Mutations in a minibinder designed against replication protein A 14 kDa subunit A

The target is replication protein A 14 kDa subunit A from Arabidopsis thaliana.

Target sequence: MDTSSPSAFVNGALLRRFIGQKVRTVIQVTGSEIGSVVGKSTDDLQIVVRGSSPPSPLTTYLEVIGIAESDNAIRAETWTNFGNTFDTQNYNELCKLANGEFKHLFI

Starting sequence of the 80-residue minibinder: SALRERYLDTFLQLRSSFENLIEHLKEHPEYVYEARRLYDLLSMYLRQTGFDREDEELRELAERAEALVARVEREHAAAQ

Backbone model:
Amino acid sequence: MDTSSPSAFVNGALLRRFIGQKVRTVIQVTGSEIGSVVGKSTDDLQIVVRGSSPPSPLTTYLEVIGIAESDNAIRAETWTNFGNTFDTQNYNELCKLANGEFKHLFI
Amino acid sequence: SALRERYLDTFLQLRSSFENLIEHLKEHPEYVYEARRLYDLLSMYLRQTGFDREDEELRELAERAEALVARVEREHAAAQ
């Protein structure tokens, strides 16, 4: 598996392992401020996403691709509305497989 | 396509993920049940973005991945 091009699938617990790297995550939006969107990761941790031009209006679930700045913050490069339903449990399993001991066999 | 341009990074990741699934399952058919889990999770992601309906390349790749998983599942069942 070659991960040099795409972004890593992460949830809140995994973000700290990717500081400085391009990541992909899905958050449940809980608030929006000038310059940031705040939400809850699929594993129920607070994530702050910084950047301009999020979609308007935001849907409840938002995919964010960007650079991990800290264990709870991402600098957004791309924002995508994922609508108002999303299977967060299955996403957490995807993150586990993609970053676990079998990652080279499947992702 | 307009969808590919809108979701380019996601398209590239899904393509890579399905390609890797196919390649590694061919080499490691003993992991077919994990491959089924991964396929189902990637397929859900594929449907979330609409690529399953709107991008022929990615749809056909995902269909090939499913066919391989299903074939290996049948082979394991027949060996019981």
């Amino acid at each position: 598996m070659d991960t040099s091009s795409p972004s890593a699938f992460v949830n809140g617990a995994l973000l700290r392992r990717f500081i400085g790297q391009k990541v992909r995550t899905v958050i449940q939006v809980t608030g929006s401020e000038i310059g940031s969107v705040v939400g809850k990761s699929t594993d129920d941790l607070q994530i702050v996403v910084r950047g301009s031009s999020p979609p308007s209006p935001l849907t409840t679930y938002l995919e964010v691709i960007g650079i991990a700045e800290s264990d709870n913050a991402i600098r957004a490069e791309t924002w995508t509305n994922f609508g108002n339903t999303f299977d967060t449990q299955n996403y957490n399993e995807l993150c586990k497989l993609a970053n676990g001991e079998f990652k080279h066999l499947f992702i | 396509s307009a969808l590919r341009e809108r979701y380019l990074d996601t398209f590239l990741q899904l393509r890579s993920s399905f390609e890797n699934l196919i390649e590694h399952l061919k080499e490691h058919p003993e992991y077919v049940y994990e491959a089924r889990r991964l396929y189902d999770l990637l397929s859900m992601y594929l449907r979330q973005t609409g690529f399953d309906r709107e991008d022929e390349e990615l749809r056909e790749l995902a269909e090939r991945a499913e066919a391989l998983v299903a074939r290996v599942e049948r082979e394991h069942a027949a060996a019981q």

All structures and binding outcomes described here are computational predictions, with no experimental measurement behind them.

1. Per the model, Tyr39Ala moves binding sharply upward relative to the starting design, the first template. Neither side chain at this position in binder helix 3 holds a steady contact with the target, so local contacts do not explain the gain. The effect may be indirect: in helix 2, binder Ser17 now meets target Phe106, and binder Asn20 hydrogen-bonds to the backbone of target Leu105. The variant becomes the template.

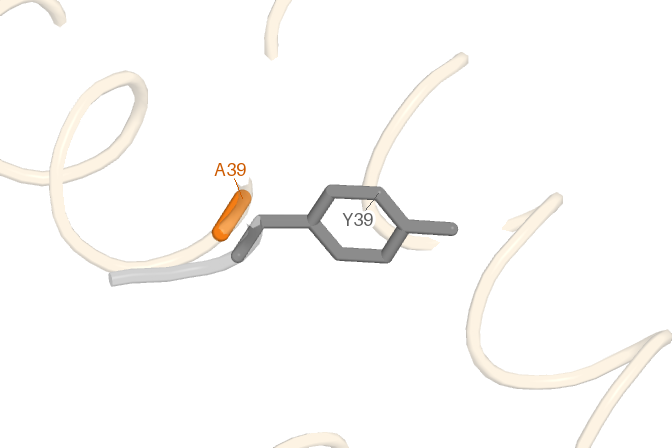
Tyr39Ala, with the old side chain gray and the new one orange; target residues, blue in close-ups, are too distant to appear here. Each close-up shows one of several predicted models, with close polar atoms joined by dashes; some don't hold up in repeat predictions, and the text doesn't count them.

2. For the Leu41Val variant, predicted binding strength shrinks greatly. In binder helix 3, leucine lies against target Asn90, Glu93, Leu94 and Leu97. Valine keeps the first three and adds a backbone hydrogen bond to Asn90, but loses Leu97. Its shorter reach and lower helix propensity may both contribute, and the template keeps leucine.

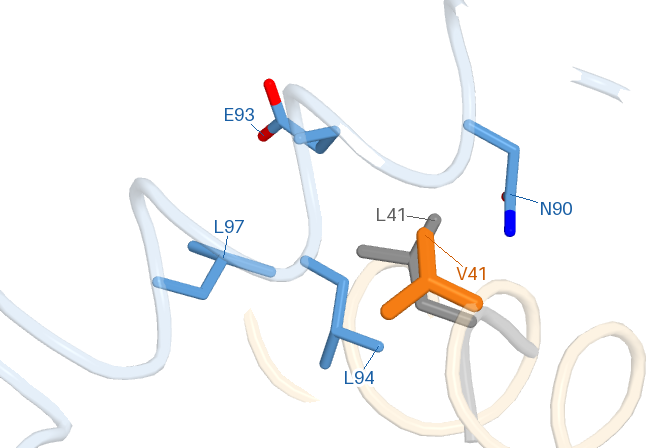
Leu41Val beside target Asn90, Glu93, Leu94 and Leu97.

3. With Ser17Phe, modelled binding probably goes down. Serine in binder helix 2 touches target Phe106, and the new ring also reaches target Phe9. However, binder Gln13 loses its own contact with Phe9, and binder Thr10 loses a hydrogen bond to target Glu63. The ring may displace its neighbours, and it is not retained.

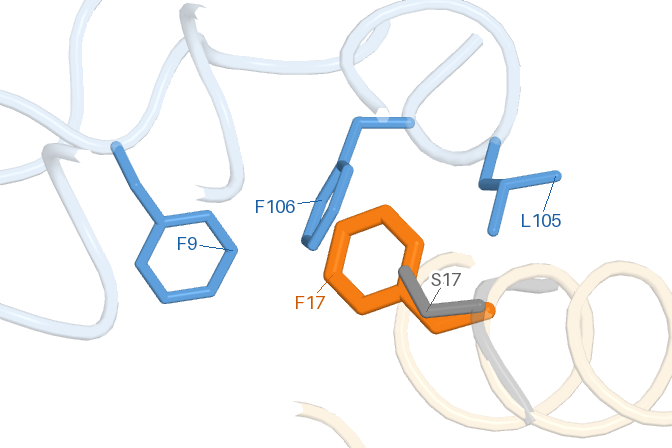
Ser17Phe with target Phe9, Leu105 and Phe106.

4. The His24Phe variant is predicted to bind better and becomes the template. Histidine in binder helix 2 rests on target Leu105 alone, whereas phenylalanine spans Leu105 and Phe102. No other contact changes, which suggests that a nonpolar ring better suits this hydrophobic patch.

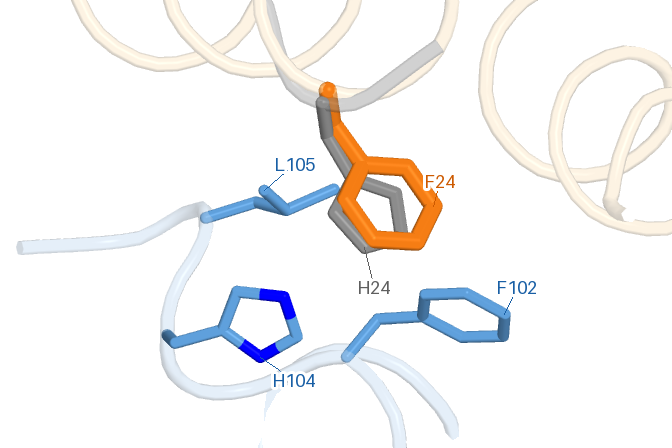
His24Phe near target Phe102, His104 and Leu105.

5. After Gln13Ile+Leu38Ile, computed binding moves slightly upward. In binder helix 2, Ile13 keeps glutamine's contact with target Phe9 and extends to the hydrophobic Phe106 and Ile107. In helix 3, binder Ile38 stays on target Phe106 but exchanges Leu97 for Phe102. This trial cannot apportion the gain, and both mutations enter the template.

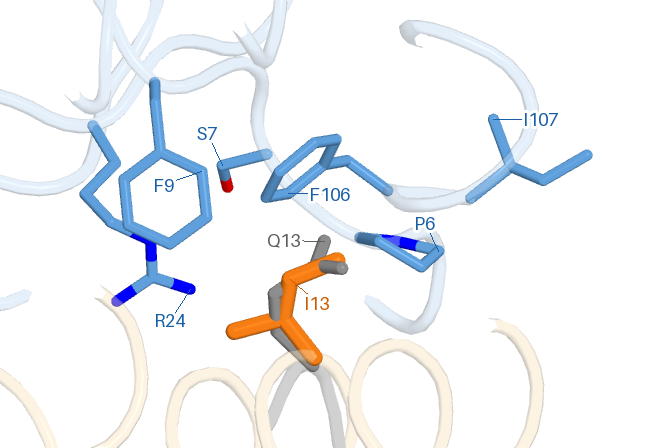
Gln13Ile among target residues including Phe9, Arg24, Phe106 and Ile107.

6. For the Tyr33Leu variant, predicted binding strength persists at about the template's level. Neither residue at this site in binder helix 3 steadily engages the target, which may explain the tolerance. The template keeps tyrosine.

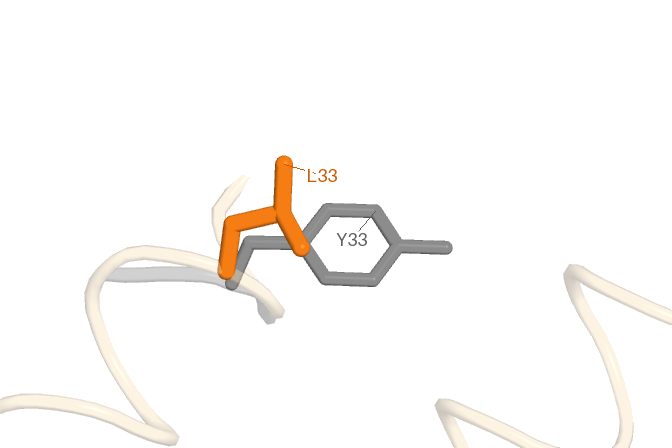
Tyr33Leu, with no target residue near enough to draw.

7. With Asn20Tyr, binding is expected to stay about the same. This residue in binder helix 2 gives up its hydrogen bond to the backbone of target Leu105, while still touching that residue and adding target Ile107. The extra packing plausibly offsets the lost bond. Asparagine remains in the template.

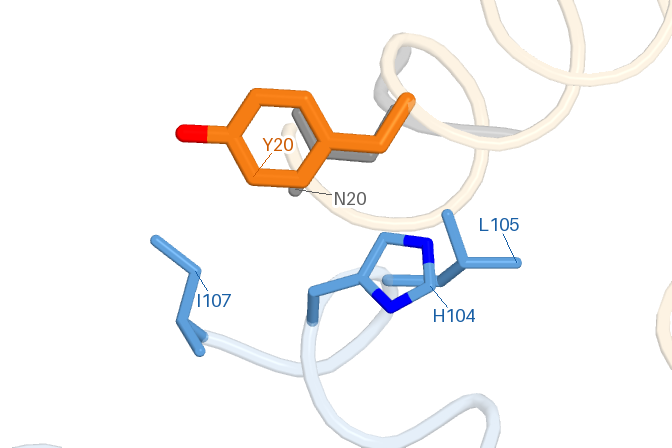
Asn20Tyr alongside target His104, Leu105 and Ile107.

8. The Tyr45Leu variant is predicted to bind worse and is dropped. From binder helix 3, tyrosine contacts target Phe9, Arg24, Phe82, Tyr91 and Leu94, and hydrogen-bonds to Glu63. Leucine retains only Phe9 and Leu94. The pocket appears to favor a large ring with a polar tip, although the contributions of ring and hydroxyl cannot be separated here.

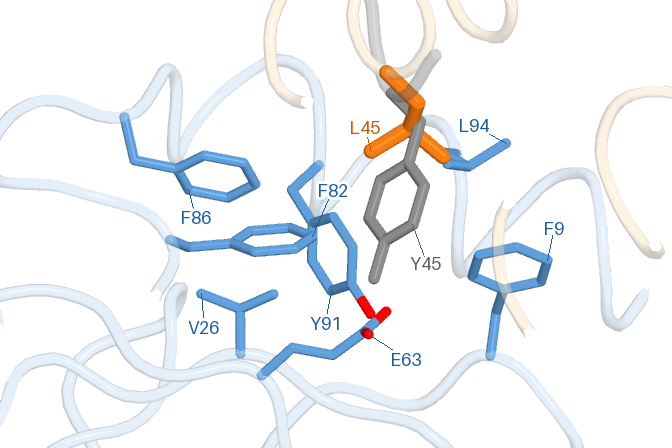
Tyr45Leu amid target residues including Phe9, Glu63, Phe82, Tyr91 and Leu94.

9. Per the model, Asn20Ile moves binding steeply downward, and the template stands. Like tyrosine, isoleucine touches target Leu105 and Ile107 without the backbone hydrogen bond, so losing that bond cannot alone explain the fall. Its β-branched side chain may sit poorly at this point in binder helix 2. Consistent with a local disturbance, binder Ser16 loses its hydrogen bond to the backbone of target Ile107.

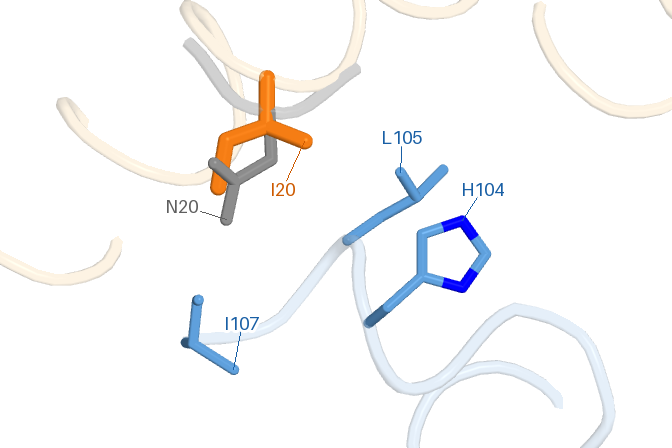
Asn20Ile alongside target His104, Leu105 and Ile107.

10. For the Thr10Asp+Ser17Met variant, computed binding strength holds roughly steady. In binder helix 2, Asp10 replaces a hydrogen bond to target Arg24 with a salt bridge, but sits near the like charge of target Glu63. Binder Met17 lies against target Phe9 and Phe106, where serine only grazes Leu105 and Phe106. Binder Asp9 also loses its salt bridge to target Lys22. Gains and losses may cancel, and neither mutation is kept.

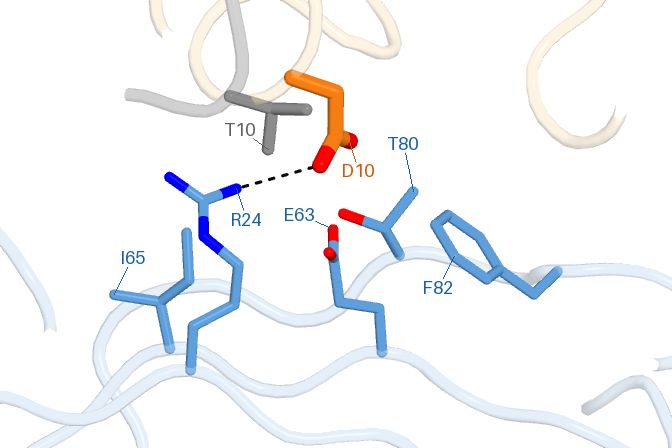
Thr10Asp with target Arg24, Glu63, Ile65, Thr80 and Phe82.

11. With the reversion Ile13Gln, predicted binding stays essentially level. Glutamine still touches target Phe9, but trades nonpolar contacts with Phe106 and Ile107 for contact with Arg24 and a hydrogen bond to the Phe106 backbone. Either chemistry seems acceptable, hinting that the slight gain in trial 5 does not depend on binder Ile13. The template retains isoleucine.

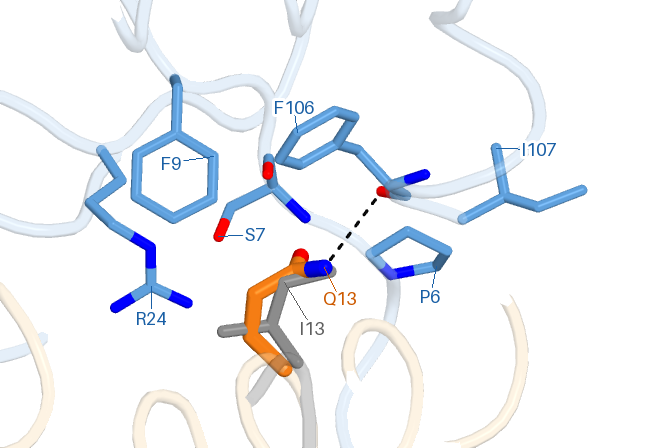
Ile13Gln among target residues including Phe9, Arg24, Phe106 and Ile107.

12. The Leu21Glu variant binds worse in the model and is discarded. Leucine in binder helix 2 only brushes target Leu105, and glutamate makes no lasting contact, so direct contacts explain little. A charge here may be costly beside the hydrophobic patch, or may disturb the binder's own packing.

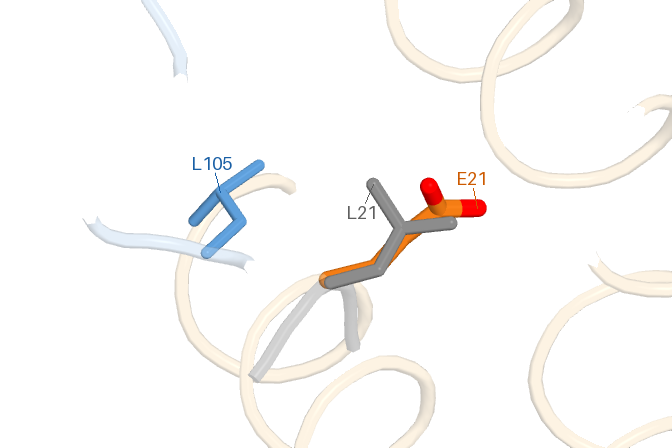
Leu21Glu near target Leu105.

13. After Ile13Leu+Ser17Val, modelled binding falls far below the template's. In binder helix 2, Leu13 touches only target Pro6, leaving Phe9, Phe106 and Ile107, while binder Val17 meets target Phe106. In helix 3, binder Leu41 and Leu42 lose target Leu94 and Phe106, respectively. Hydrophobic packing seems to loosen across both helices, but neither mutation can be blamed alone. Both are rejected.

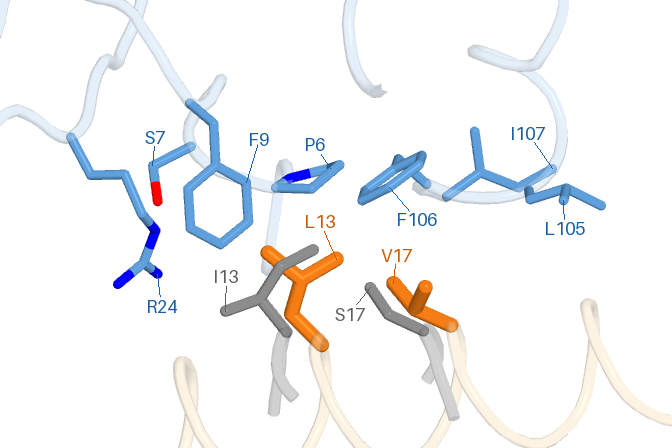
Ile13Leu+Ser17Val with target residues including Pro6, Phe9, Phe106 and Ile107.

14. For the Arg37Pro+Leu42Ile variant, expected binding strength shrinks. Binder Pro37 lacks arginine's hydrogen bond to target Asn90 and scarcely reaches Leu97, while binder Ile42 preserves contact with target Phe106. Proline has no backbone amide hydrogen and may distort binder helix 3, which holds both sites, though its effect is not isolated. The template is unchanged.

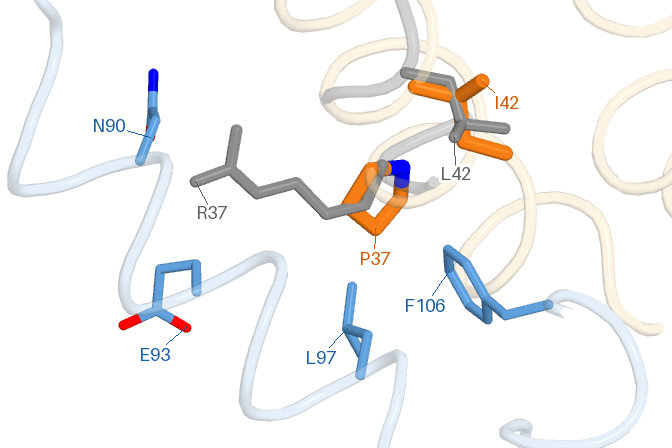
Arg37Pro+Leu42Ile beside target Asn90, Glu93, Leu97 and Phe106.

15. With Asn20Thr+Thr49Trp, predicted binding goes down. Binder Thr20 touches target Leu105 without bonding to its backbone, and binder Trp49, in helix 3, adds target Thr80 to the existing Phe82 contact. Elsewhere, binder Asp9 loses its salt bridge to target Lys22, and binder Tyr45 loses target Tyr91. Either β-branching at position 20 or bulk at position 49 could be responsible, and neither mutation is kept.

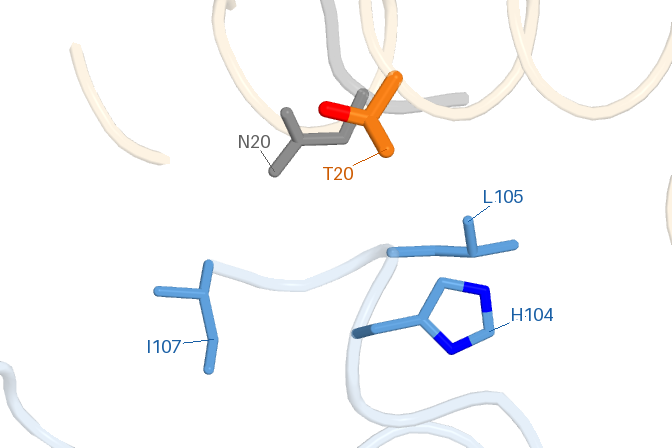
Asn20Thr alongside target His104, Leu105 and Ile107.

The best design overall is the template from trial 5, carrying Gln13Ile+His24Phe+Leu38Ile+Tyr39Ala. It is predicted to bind far better than the starting design, and its interface is modelled with confidence.

Final sequence: SALRERYLDTFLILRSSFENLIEFLKEHPEYVYEARRIADLLSMYLRQTGFDREDEELRELAERAEALVARVEREHAAAQ

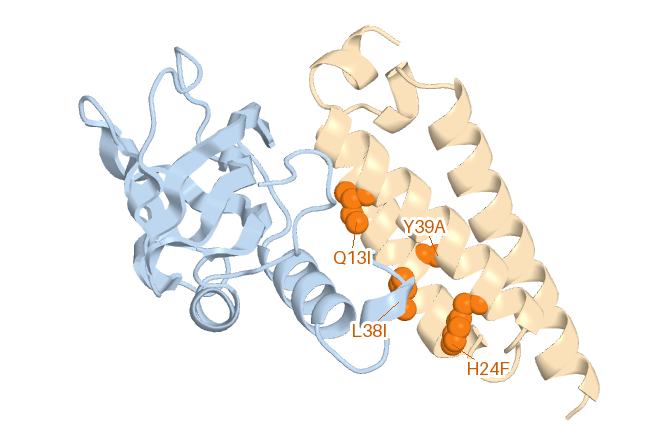
The final complex, with the target pale blue, the binder pale orange and side chains that differ from the start as orange spheres.

Against this target, the predictions favor two helices that cover a hydrophobic surface and make polar contacts around it. On binder helix 3, they favor tyrosine at 45, reaching target Phe9, Phe82, Tyr91 and Glu63, and leucine at 41, against the target helix bearing Leu94. Alanine is strongly preferred to tyrosine at binder position 39, although neither steadily contacts the target. The target's patch of Phe102, Leu105, Phe106 and Ile107 suits phenylalanine at binder position 24, and accepts isoleucine at 38 and either isoleucine or glutamine at 13. Binder position 20 takes asparagine or tyrosine.

The favored design also keeps salt bridges from binder Asp9 to target Lys22 and Arg24, and hydrogen bonds from binder Ser16 and Gln48 to the target backbone, although no trial mutates these positions.

In the binder, the predictions disfavor smaller side chains at 41 and 45, isoleucine at 20, glutamate at 21 and probably phenylalanine at 17. Ile13Leu+Ser17Val, Arg37Pro+Leu42Ile and Asn20Thr+Thr49Trp are disfavored as pairs, with the share of each mutation unresolved.